# What the VapC Surface Asks of an Antibody

The target is Ribonuclease VapC from Actinomycetes, possibly one domain of it; VapC proteins are best known as the toxin halves of bacterial toxin-antitoxin pairs.

Target sequence: MRLVLDASVLIAWLDPEDAHHEQVLHALNGAAREEWAISSLTLAEVMTRAAADEERFAALGEAIADLELVVLPVDDGDAESLARLRSVSGLRMPDCCVLLTASAHGGRILSTDAQLVRRAGDLGLDARLP

Starting antibody, heavy-chain and light-chain variable domains: VH: QVQLQQSGPELVRPGASVKMSCKASGYESNDGAFHWVKQRPGQALEWIGMILHVLGKATLNQKFRGKATLNVDKSSNTAYMQLSSLTSEDSAVYYCARRESYIRYWGQGTTLTVSS VL: DIQMTQSPASLSASVGETVTITCRASENVYNSLTWYQQKQGKSPQLLVYNADNLAEGVPSRFSGSGSGTQFSLKINSLQPEDFGGYFCQHFISNYLTFGGGTKLEVK

Co-folded model of the target and the binder:
């Protein structure tokens, strides 16, 4: 089975001070045998938020690599799909990339964002809170 | 009032193709996924696949790859399923259903009879 | 693919009895299990979603339980209208599988 992560889950996993850290830790430990996947834009979002300088950027990249995530692309062929997803969901574009990843490549979405989970469900996708 | 109205019964010969429809009406939004399900007489329900209305992206049960093709027409809120290379094994009732976090609504079913 | 094993395949019971139908998944499906009733010649009708949430309008004599790989549907004090077919179903990672079904017949 494939688990599609959004930025909220990765940030919460990497930051012990995040309000959702314990919930995310528990959920990911319970899914340790599943394939963990993210969009390339989710990865960029996480790295932008958590990396302030080159040393932190490299350390974050190594921590992410240790998770053995499958990074799935977003390319120019996805533009219409992203526009449609944004139009119907009302979500921010990074969240629409999460929806796109799950719809194009399969998998269930894990997110701490209740609105993302609700909108994914409205579309008929599999999405859950930790 | 929410409805999933399916096309009428079909009687076809082996080797032919058939296309059946499922029209959604009465929804607050038309964004949910359509699911297609096969049931032979006295048999279990069998999932054929789903199609995301918004994207027209289908996911098929591996058993039905090459047999079933799913499409959606967004302007008419209608999902379509085509079955090809029909045999007697394809004689069944076919249901459409719509999922919003779980499957809440089912169509009335379309009976397909494949007969020589 | 996740296999769903539903048991028993058929069950005979009398009005007023309590029965239990089970589904076993080959892999963890969390709480993503749904129960349907299906009368002969009719579309399935939702009973329970997310393992233990009773759908609107379903009598309280129905209850679902379980998580992970083991799930049960219990019907307390069977009524004449409860005889018919019952199916479990999961939805995980955009794949959906039905159990083999249980035919509940009057004894």
């Amino acid at each position: 089975m494939r688990l599609v992560l959004d930025a909220s889950v990765l940030i919460a996993w990497l930051d012990p001070e995040d309000a959702h850290h314990e919930q995310v830790l528990h959920a990911l430990n319970g899914a340790a045998r599943e394939e963990w996947a993210i969009s390339s834009l989710t990865l960029a979002e996480v790295m932008t938020r958590a990396a302030a300088d080159e040393e932190r950027f490299a350390a974050l990249g190594e921590a992410i690599a240790d998770l053995e995530l499958v990074v799935l692309p977003v390319d120019d062929g996805d533009a219409e799909s992203l526009a449609r997803l944004r139009s119907v969901s009302g979500l921010r574009m990074p969240d629409c990339c999460v929806l796109l990843t799950a719809s194009a490549h399969g998998g269930r979405i894990l997110s701490t964002d209740a609105q993302l989970v609700r909108r994914a469900g409205d579309l008929g996708l599999d999405a859950r809170l930790p | 009032q929410v409805q999933l109205q399916q096309s009428g019964p079909e009687l076809v010969r082996p080797g032919a193709s058939v296309k059946m429809s499922c029209k959604a009406s009465g929804y607050e939004s038309n964004d949910g996924a359509f699911h297609w399900v096969k049931q032979r007489p006295g048999q279990a329900l069998e999932w054929i696949g789903m199609i995301l209305h918004v994207l027209g992206k289908a996911t098929l049960n591996q058993k039905f790859r090459g047999k079933a093709t799913l499409n959606v027409d967004k302007s008419s809120n209608t999902a379509y399923m085509q079955l090809s290379s029909l045999t007697s094994e394809d004689s069944a009732v076919y249901y459409c259903a719509r999922r919003e976090s779980y499957i809440r609504y089912w169509g009335q079913g379309t009976t397909l009879t494949v007969s020589s | 693919d996740i296999q769903m094993t539903q048991s028993p395949a058929s069950l005979s019971a009398s009005v007023g009895e309590t029965v239990t139908i089970t589904c076993r998944a080959s892999e963890n499906v969390y709480n993503s299990l749904t129960w349907y009733q299906q009368k002969q010649g009719k579309s399935p009708q939702l009973l329970v979603y997310n393992a233990d949430n009773l759908a609107e309008g379903v009598p309280s004599r129905f209850s679902g339980s379980g998580s992970g790989t083991q799930f049960s549907l219990k019907i307390n004090s069977l009524q004449p209208e409860d005889f018919g077919g019952y199916f479990c179903q999961h939805f995980i990672s955009n794949y959906l599988t039905f159990g083999g079904g249980t035919k509940l017949e009057v004894k």

Residues are numbered sequentially along each chain. What does the antibody face? One side of the target's site is helical, with nonpolar Leu85, Val88 and Leu123 beside charged Arg84 and Asp122. The other side is strand and loop, where Met1, Glu34, Arg108, Asp126 and Arg128 lie. The heavy-chain mostly covers the first side, the light-chain the second. All structures and binding outcomes here are computed predictions; none has been measured at the bench.

## 1. Both third loops and CDR-L1

What if heavy-chain R99W and S101L, in CDR-H3, are combined with light-chain Y30N in CDR-L1 and F91Y in CDR-L3? The variant is a far poorer predicted binder, and the template stays. Before the change, Ser101 pairs backbone to backbone with the target's Gly121, Tyr30 hydrogen-bonds to Glu34 and Arg108, and Phe91 packs against Asp126. Afterward the model finds no dependable placement, so no new contacts can be read. Asn30 lacks tyrosine's aromatic ring, which may matter beside Arg108, but four substitutions share the result.

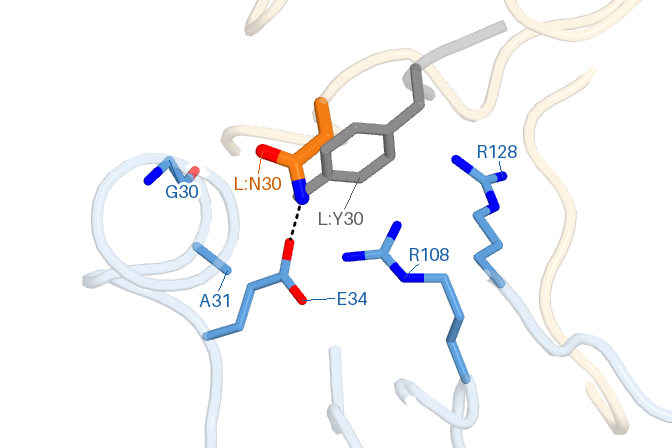
Close-up of light-chain Y30N, old side chain gray and new one orange, with target residues including Glu34, Arg108 and Arg128 in blue. Only one of the repeated predictions is pictured each time, with dashes for its possible hydrogen bonds; the discussion ignores those that don't recur across predictions.

## 2. Two neighbors in CDR-L3

Can the light-chain gain from a charge and a ring, through I92D and N94Y? This variant is a poorer predicted binder, so neither substitution is kept. Asp92 still touches the target's Met1 and gains a salt bridge with Arg108, yet it also sits near Asp126, a like charge that may offset the gain. Tyr94 rests on Gly106, where Asn94 had hydrogen-bonded to the backbone of Ala102. Light-chain Tyr30 also loses its hydrogen bonds to Glu34 and Arg108.

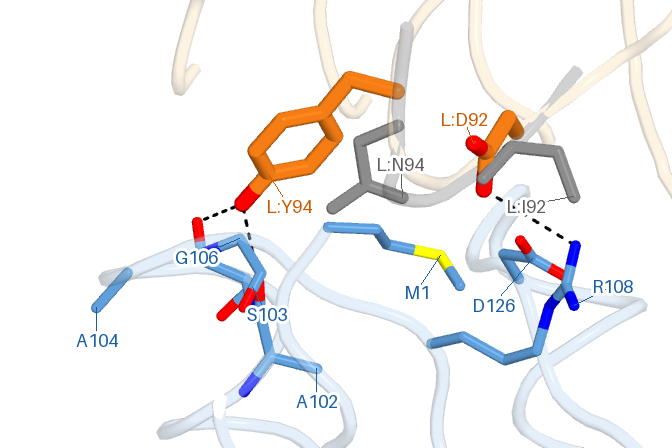
Close-up of light-chain N94Y and I92D, with target residues including Met1, Ala102, Gly106, Arg108 and Asp126.

## 3. One amide in each third loop

What do two polar side chains do, heavy-chain R99Q and light-chain S93N? The variant is about as good a predicted binder as the template, which therefore remains. Arg99 only grazes the target, while Gln99 packs on Gly124. Asn93 adds contacts with Met1 and Arg108 and keeps its backbone hydrogen bond to Asp126. Against that, heavy-chain Ala33 loses Gly124 and light-chain Ile2 loses Met1. Gains and losses may simply cancel.

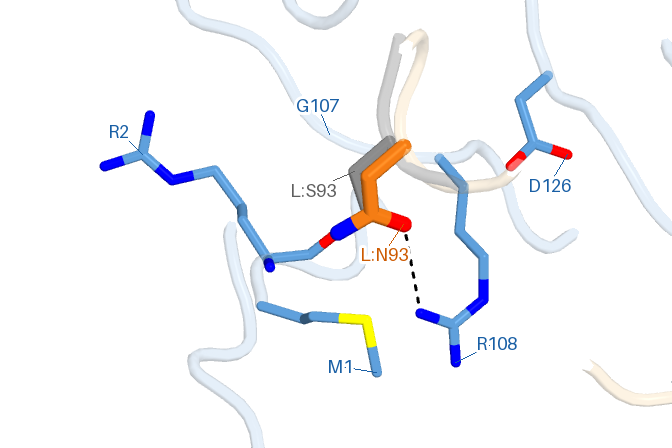
Close-up of light-chain S93N, with target residues including Met1, Gly107, Arg108 and Asp126.

## 4. CDR-H2, CDR-H3 and CDR-L3 together

How does the site take heavy-chain V54A and E100P alongside light-chain I92Y and S93E? As a far poorer predicted binder, this variant leaves the template in place. Val54 had packed among the target's Arg84, Val88 and Leu123; Ile92 had touched Met1, and Ser93 had reached Gly107, Arg108 and Asp126. Glu100 had made only slight contact. With no reliable modelled placement, the new contacts are unknown. Alanine offers less nonpolar surface than valine, a possible contributor that this combination cannot isolate.

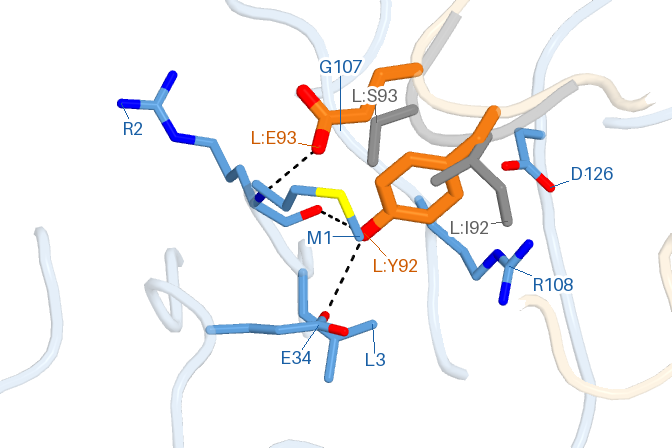
Close-up of light-chain S93E and I92Y, with target residues including Met1, Glu34, Arg108 and Asp126.

## 5. A leucine and a phenylalanine

Does heavy-chain position 55 tolerate an acid, in L55D, when light-chain F91I is made too? Together they give a far poorer predicted binder, and the template is unchanged. Leu55, in CDR-H2, packs on the target's Ser81 and Leu85; Phe91 packs on Asp126. Neither replacement has a trustworthy modelled position. Aspartate's charge is probably a poor match for Leu85, though F91I may share the blame.

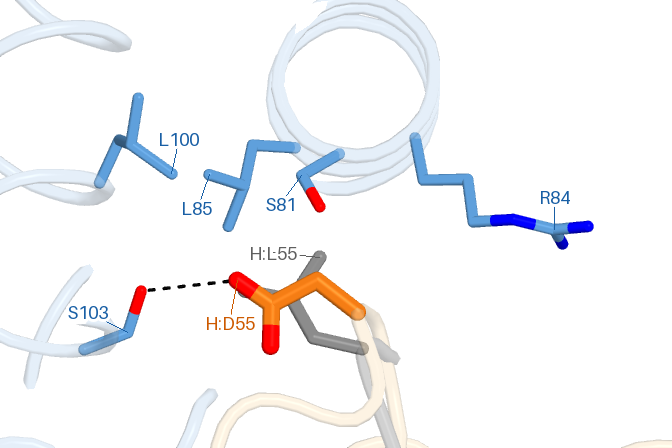
Close-up of heavy-chain L55D, with target residues including Ser81, Arg84 and Leu85.

## 6. Three CDR-H2 positions and Tyr30

What remains if heavy-chain L52A, V54D and L55P arrive with light-chain Y30F? A far poorer predicted binder remains, and nothing is carried forward. Leu52 had covered the target's Ser103 and Leu125, with Val54 and Leu55 continuing the nonpolar contact toward Leu123 and Leu85. Tyr30 had hydrogen-bonded to Glu34 and Arg108. The model again gives no firm placement. The likeliest reason is the loss of so much nonpolar surface at once, but the effect of Y30F stays hidden.

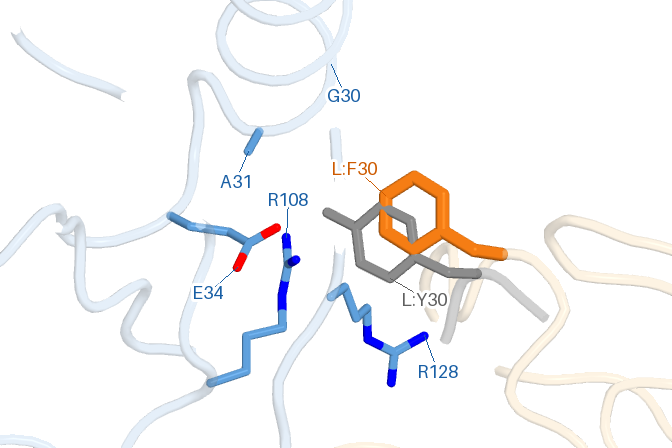
Close-up of light-chain Y30F, the variant laid onto the earlier design's pose, with target residues including Glu34, Arg108 and Arg128.

## 7. CDR-H1 meets CDR-L3

Could heavy-chain D31N and G32Y work with light-chain F91E and I92V? The variant is a far poorer predicted binder, and the template holds. Originally Asp31 packs on the target's Val88 and Leu123, Gly32 pairs backbone to backbone with Asp122, Phe91 packs on Asp126 and Ile92 touches Met1. No confident new arrangement replaces these. Glu91 would bring a negative charge toward Asp126, which may hurt, but the other three substitutions cannot be cleared or blamed.

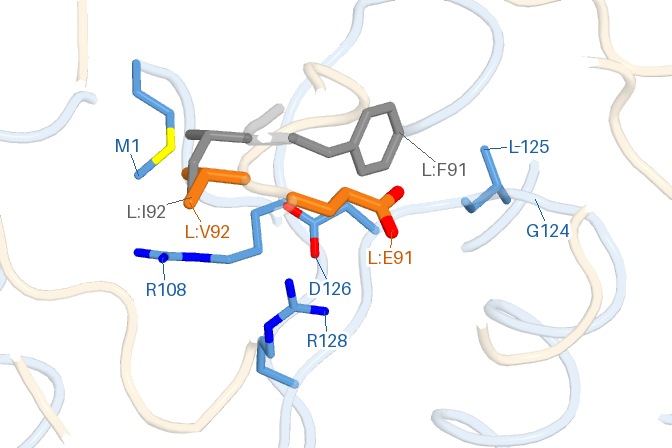
Close-up of light-chain F91E and I92V, with target residues including Met1, Leu125, Asp126 and Arg128.

## 8. Larger side chains on both sides

What if heavy-chain S29W, K57R and R99F are joined by light-chain S93Y? This variant is a better predicted binder, and all four substitutions enter the template. Tyr93 spreads over the target's Met1, Arg2, Glu34, Gly107 and Arg108, hydrogen-bonds to Glu34, and keeps the backbone bond to Asp126. Arg57 reaches Ser103 as well as Ala104, and Phe99 packs on Gly124. Trp29 makes no steady contact. Tyrosine's size and polarity plausibly help at position 93, though its share is not isolated.

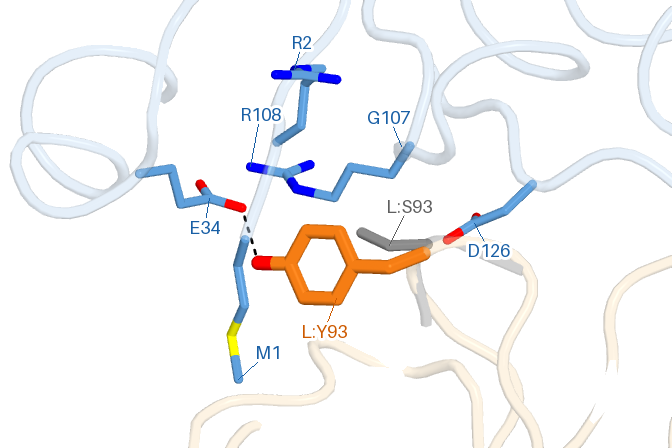
Close-up of light-chain S93Y, with target residues including Met1, Arg2, Glu34, Arg108 and Asp126.

## 9. Four light-chain positions

Does a new charge compensate for other losses when N31D, S32A, F91Y and Y93F are made together in the light-chain? It does not seem to: the variant is a far poorer predicted binder, and the template stays. Asp31 exchanges a hydrogen bond to the target's Arg128 for a salt bridge. But Ala32 loses its hydrogen bond there, Tyr91 no longer packs on Asp126, and Phe93 touches only Gly106. The reduced contact around position 93 may outweigh the added salt bridge.

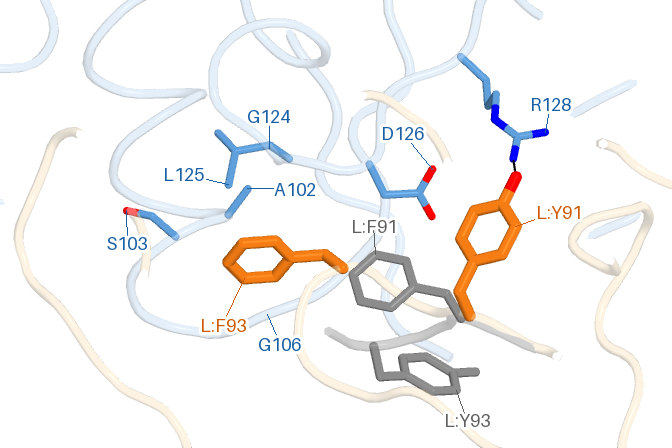
Close-up of light-chain Y93F and F91Y, the old binder laid onto the new pose, with target residues including Gly106, Leu125, Asp126 and Arg128.

## 10. A charge reversal and a lost hydroxyl

What if the heavy-chain gains a positive charge through E100R while the light-chain takes Y93F? The result is a far poorer predicted binder, so the template is kept. Arg100 forms a salt bridge with the target's Asp122. Phe93 keeps Met1, Arg2, Gly107 and Arg108, plus the backbone bond to Asp126, but loses Glu34. Heavy-chain Phe99 also leaves Gly124. Phenylalanine has no hydroxyl to hydrogen-bond with Glu34, which may contribute to the fall.

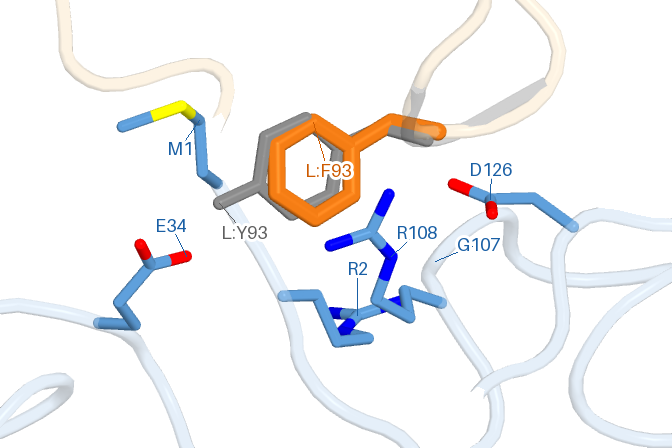
Close-up of light-chain Y93F, with target residues including Met1, Arg2, Glu34, Arg108 and Asp126.

## 11. Substitutions that keep their neighbors

Is holding the same contacts enough? Take heavy-chain L55M and R57W with light-chain I92L and Y93H. The variant is a far poorer predicted binder, and the template is retained. Yet Met55 still packs on the target's Ser81 and Leu85, Trp57 on Ser103 and Ala104, and Leu92 on Arg108. His93 even keeps a hydrogen bond to Glu34, though it loses Arg2. The whole modelled pose shifts, and light-chain Asn31 and Asn94 lose their hydrogen bonds. The contacts do not show which substitution causes this.

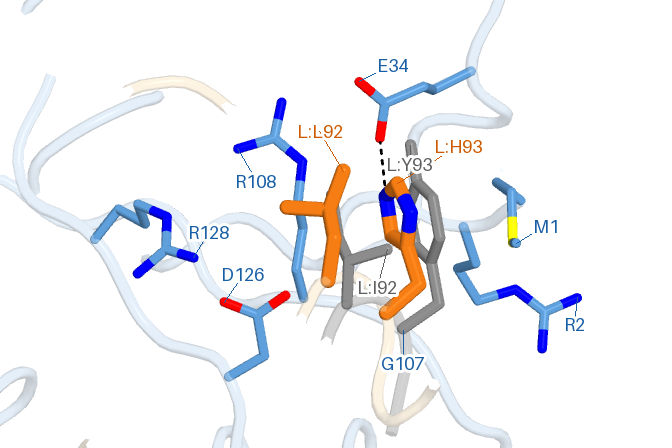
Close-up of light-chain Y93H and I92L, with target residues including Met1, Glu34, Arg108, Asp126 and Arg128.

## 12. CDR-L1 and position 93

How does Y93F fare beside another light-chain substitution, E27R? Again the variant is a far poorer predicted binder, and the template does not move. Glu27 had packed on the target's Met1; Arg27 finds no steady partner. Phe93 retains Met1, Glu34 and Arg108 but loses the hydrogen bond to Glu34. Nearby, Tyr30 drops its hydrogen bonds to Glu34 and Arg108. The missing hydroxyl at 93 is again a plausible factor, not an isolated one.

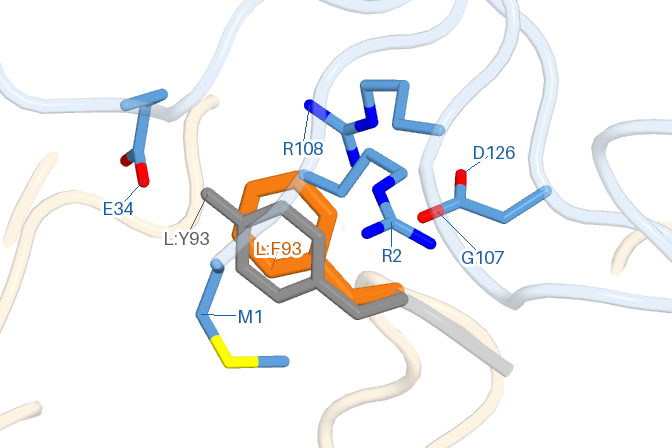
Close-up of light-chain Y93F, with target residues including Met1, Arg2, Glu34, Arg108 and Asp126.

## 13. CDR-H2 revisited

Would milder or more polar choices suit CDR-H2: heavy-chain L52V, L55R and R57N, with light-chain Y30F? The variant is a far poorer predicted binder, and none of the four is adopted. In the template, Leu52 packs on the target's Gly124 and Leu125, Leu55 on Ser81 and Leu85, and Arg57 on Ser103 and Ala104. The model loses a dependable placement for them all. Arginine's charge is an unlikely match for Leu85, but the other changes confound the point.

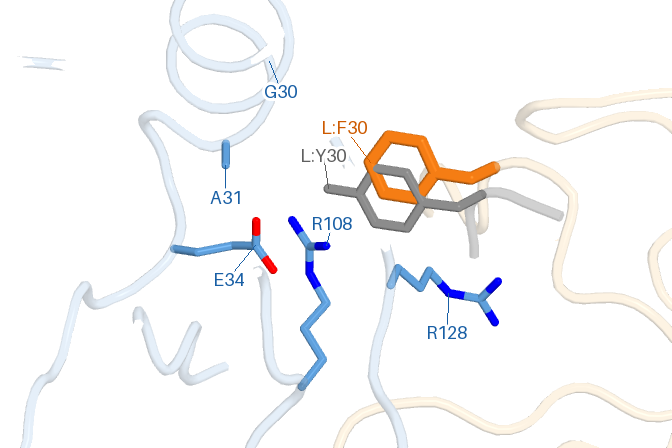
Close-up of light-chain Y30F, the variant laid onto the earlier design's pose, with target residues including Glu34, Arg108 and Arg128.

## 14. Two positions in CDR-H1

What can heavy-chain E28T and D31N do, when residue 28 has no steady contact at all? The variant is a better predicted binder, and both substitutions join the template. Thr28 still touches nothing steadily, and Asn31 packs on the target's Val88 just as Asp31 did. The visible change is at heavy-chain Trp29, already present: it now packs on Asp122 and Leu123 and hydrogen-bonds to the backbone of Val88. Removing two negative charges near Asp122 may help, but the two effects are not separated.

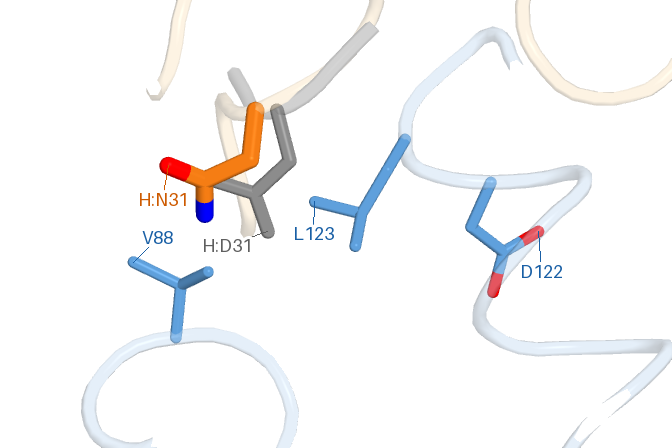
Close-up of heavy-chain D31N, with target residues Val88, Asp122 and Leu123.

## 15. Two residues away from the contacts

Can positions without steady target contacts still matter? Try heavy-chain H53T, in CDR-H2, with light-chain Y95L, in CDR-L3. The variant is a better predicted binder, and both substitutions are carried forward. Neither new side chain gains a steady contact. The one recorded change is that heavy-chain Lys74 no longer sits close to the target's Arg84, a like charge. That may ease some repulsion, but the contacts do not otherwise explain the result.

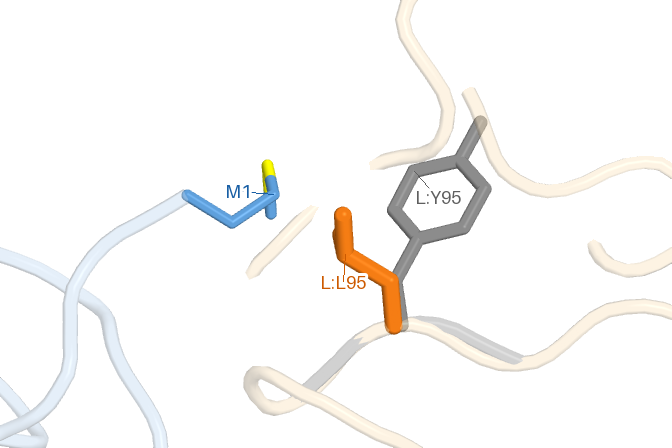
Close-up of light-chain Y95L, with the target's Met1.

## What this target wants

This last variant is the overall best, and a far better predicted binder than the starting antibody.

Final antibody, heavy-chain and light-chain variable domains: VH: QVQLQQSGPELVRPGASVKMSCKASGYTWNNGAFHWVKQRPGQALEWIGMILTVLGRATLNQKFRGKATLNVDKSSNTAYMQLSSLTSEDSAVYYCARFESYIRYWGQGTTLTVSS VL: DIQMTQSPASLSASVGETVTITCRASENVYNSLTWYQQKQGKSPQLLVYNADNLAEGVPSRFSGSGSGTQFSLKINSLQPEDFGGYFCQHFIYNLLTFGGGTKLEVK

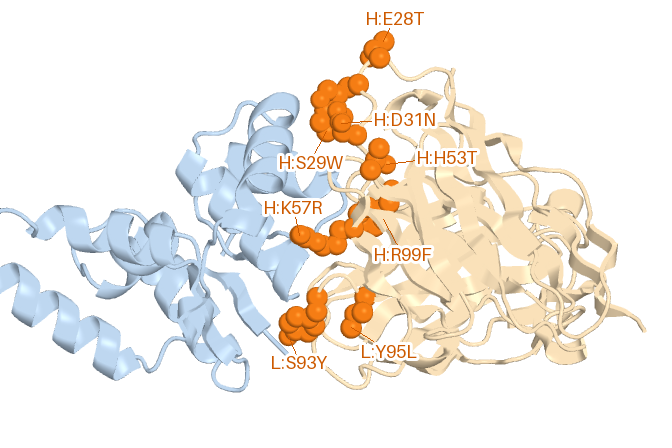
The whole final complex, target pale blue and binder pale orange, with side chains that differ from the start as orange spheres.

What do the predictions favor? On the helical side, they favor nonpolar heavy-chain side chains: Leu52, Val54 and Leu55 against the target's Leu85, Val88, Leu123 and Leu125. Every variant altering these positions falls far behind, including the conservative L55M, though always with companion changes. Trp29 and Asn31 extend this contact, Arg57 reaches Ser103, and Phe99 packs on Gly124. Asn31 appears in both a failed and a successful combination, so its setting matters.

On the light-chain side, the predictions favor aromatic side chains that can also hydrogen-bond: Tyr30 near Arg108, and Tyr93 between Met1, Glu34 and Arg108. Phenylalanine at either position appears only in far poorer predicted binders, but never alone. Phe91 and Ile92 are also best left as they are on this evidence, and Asn94 best kept for its hydrogen bonds to the target's backbone.

What should a designer avoid? Acids facing Leu85 or Asp126 are doubtful choices, and so is trading broad contact for a single salt bridge. Where substitutions came together, each lesson remains a lead to test singly.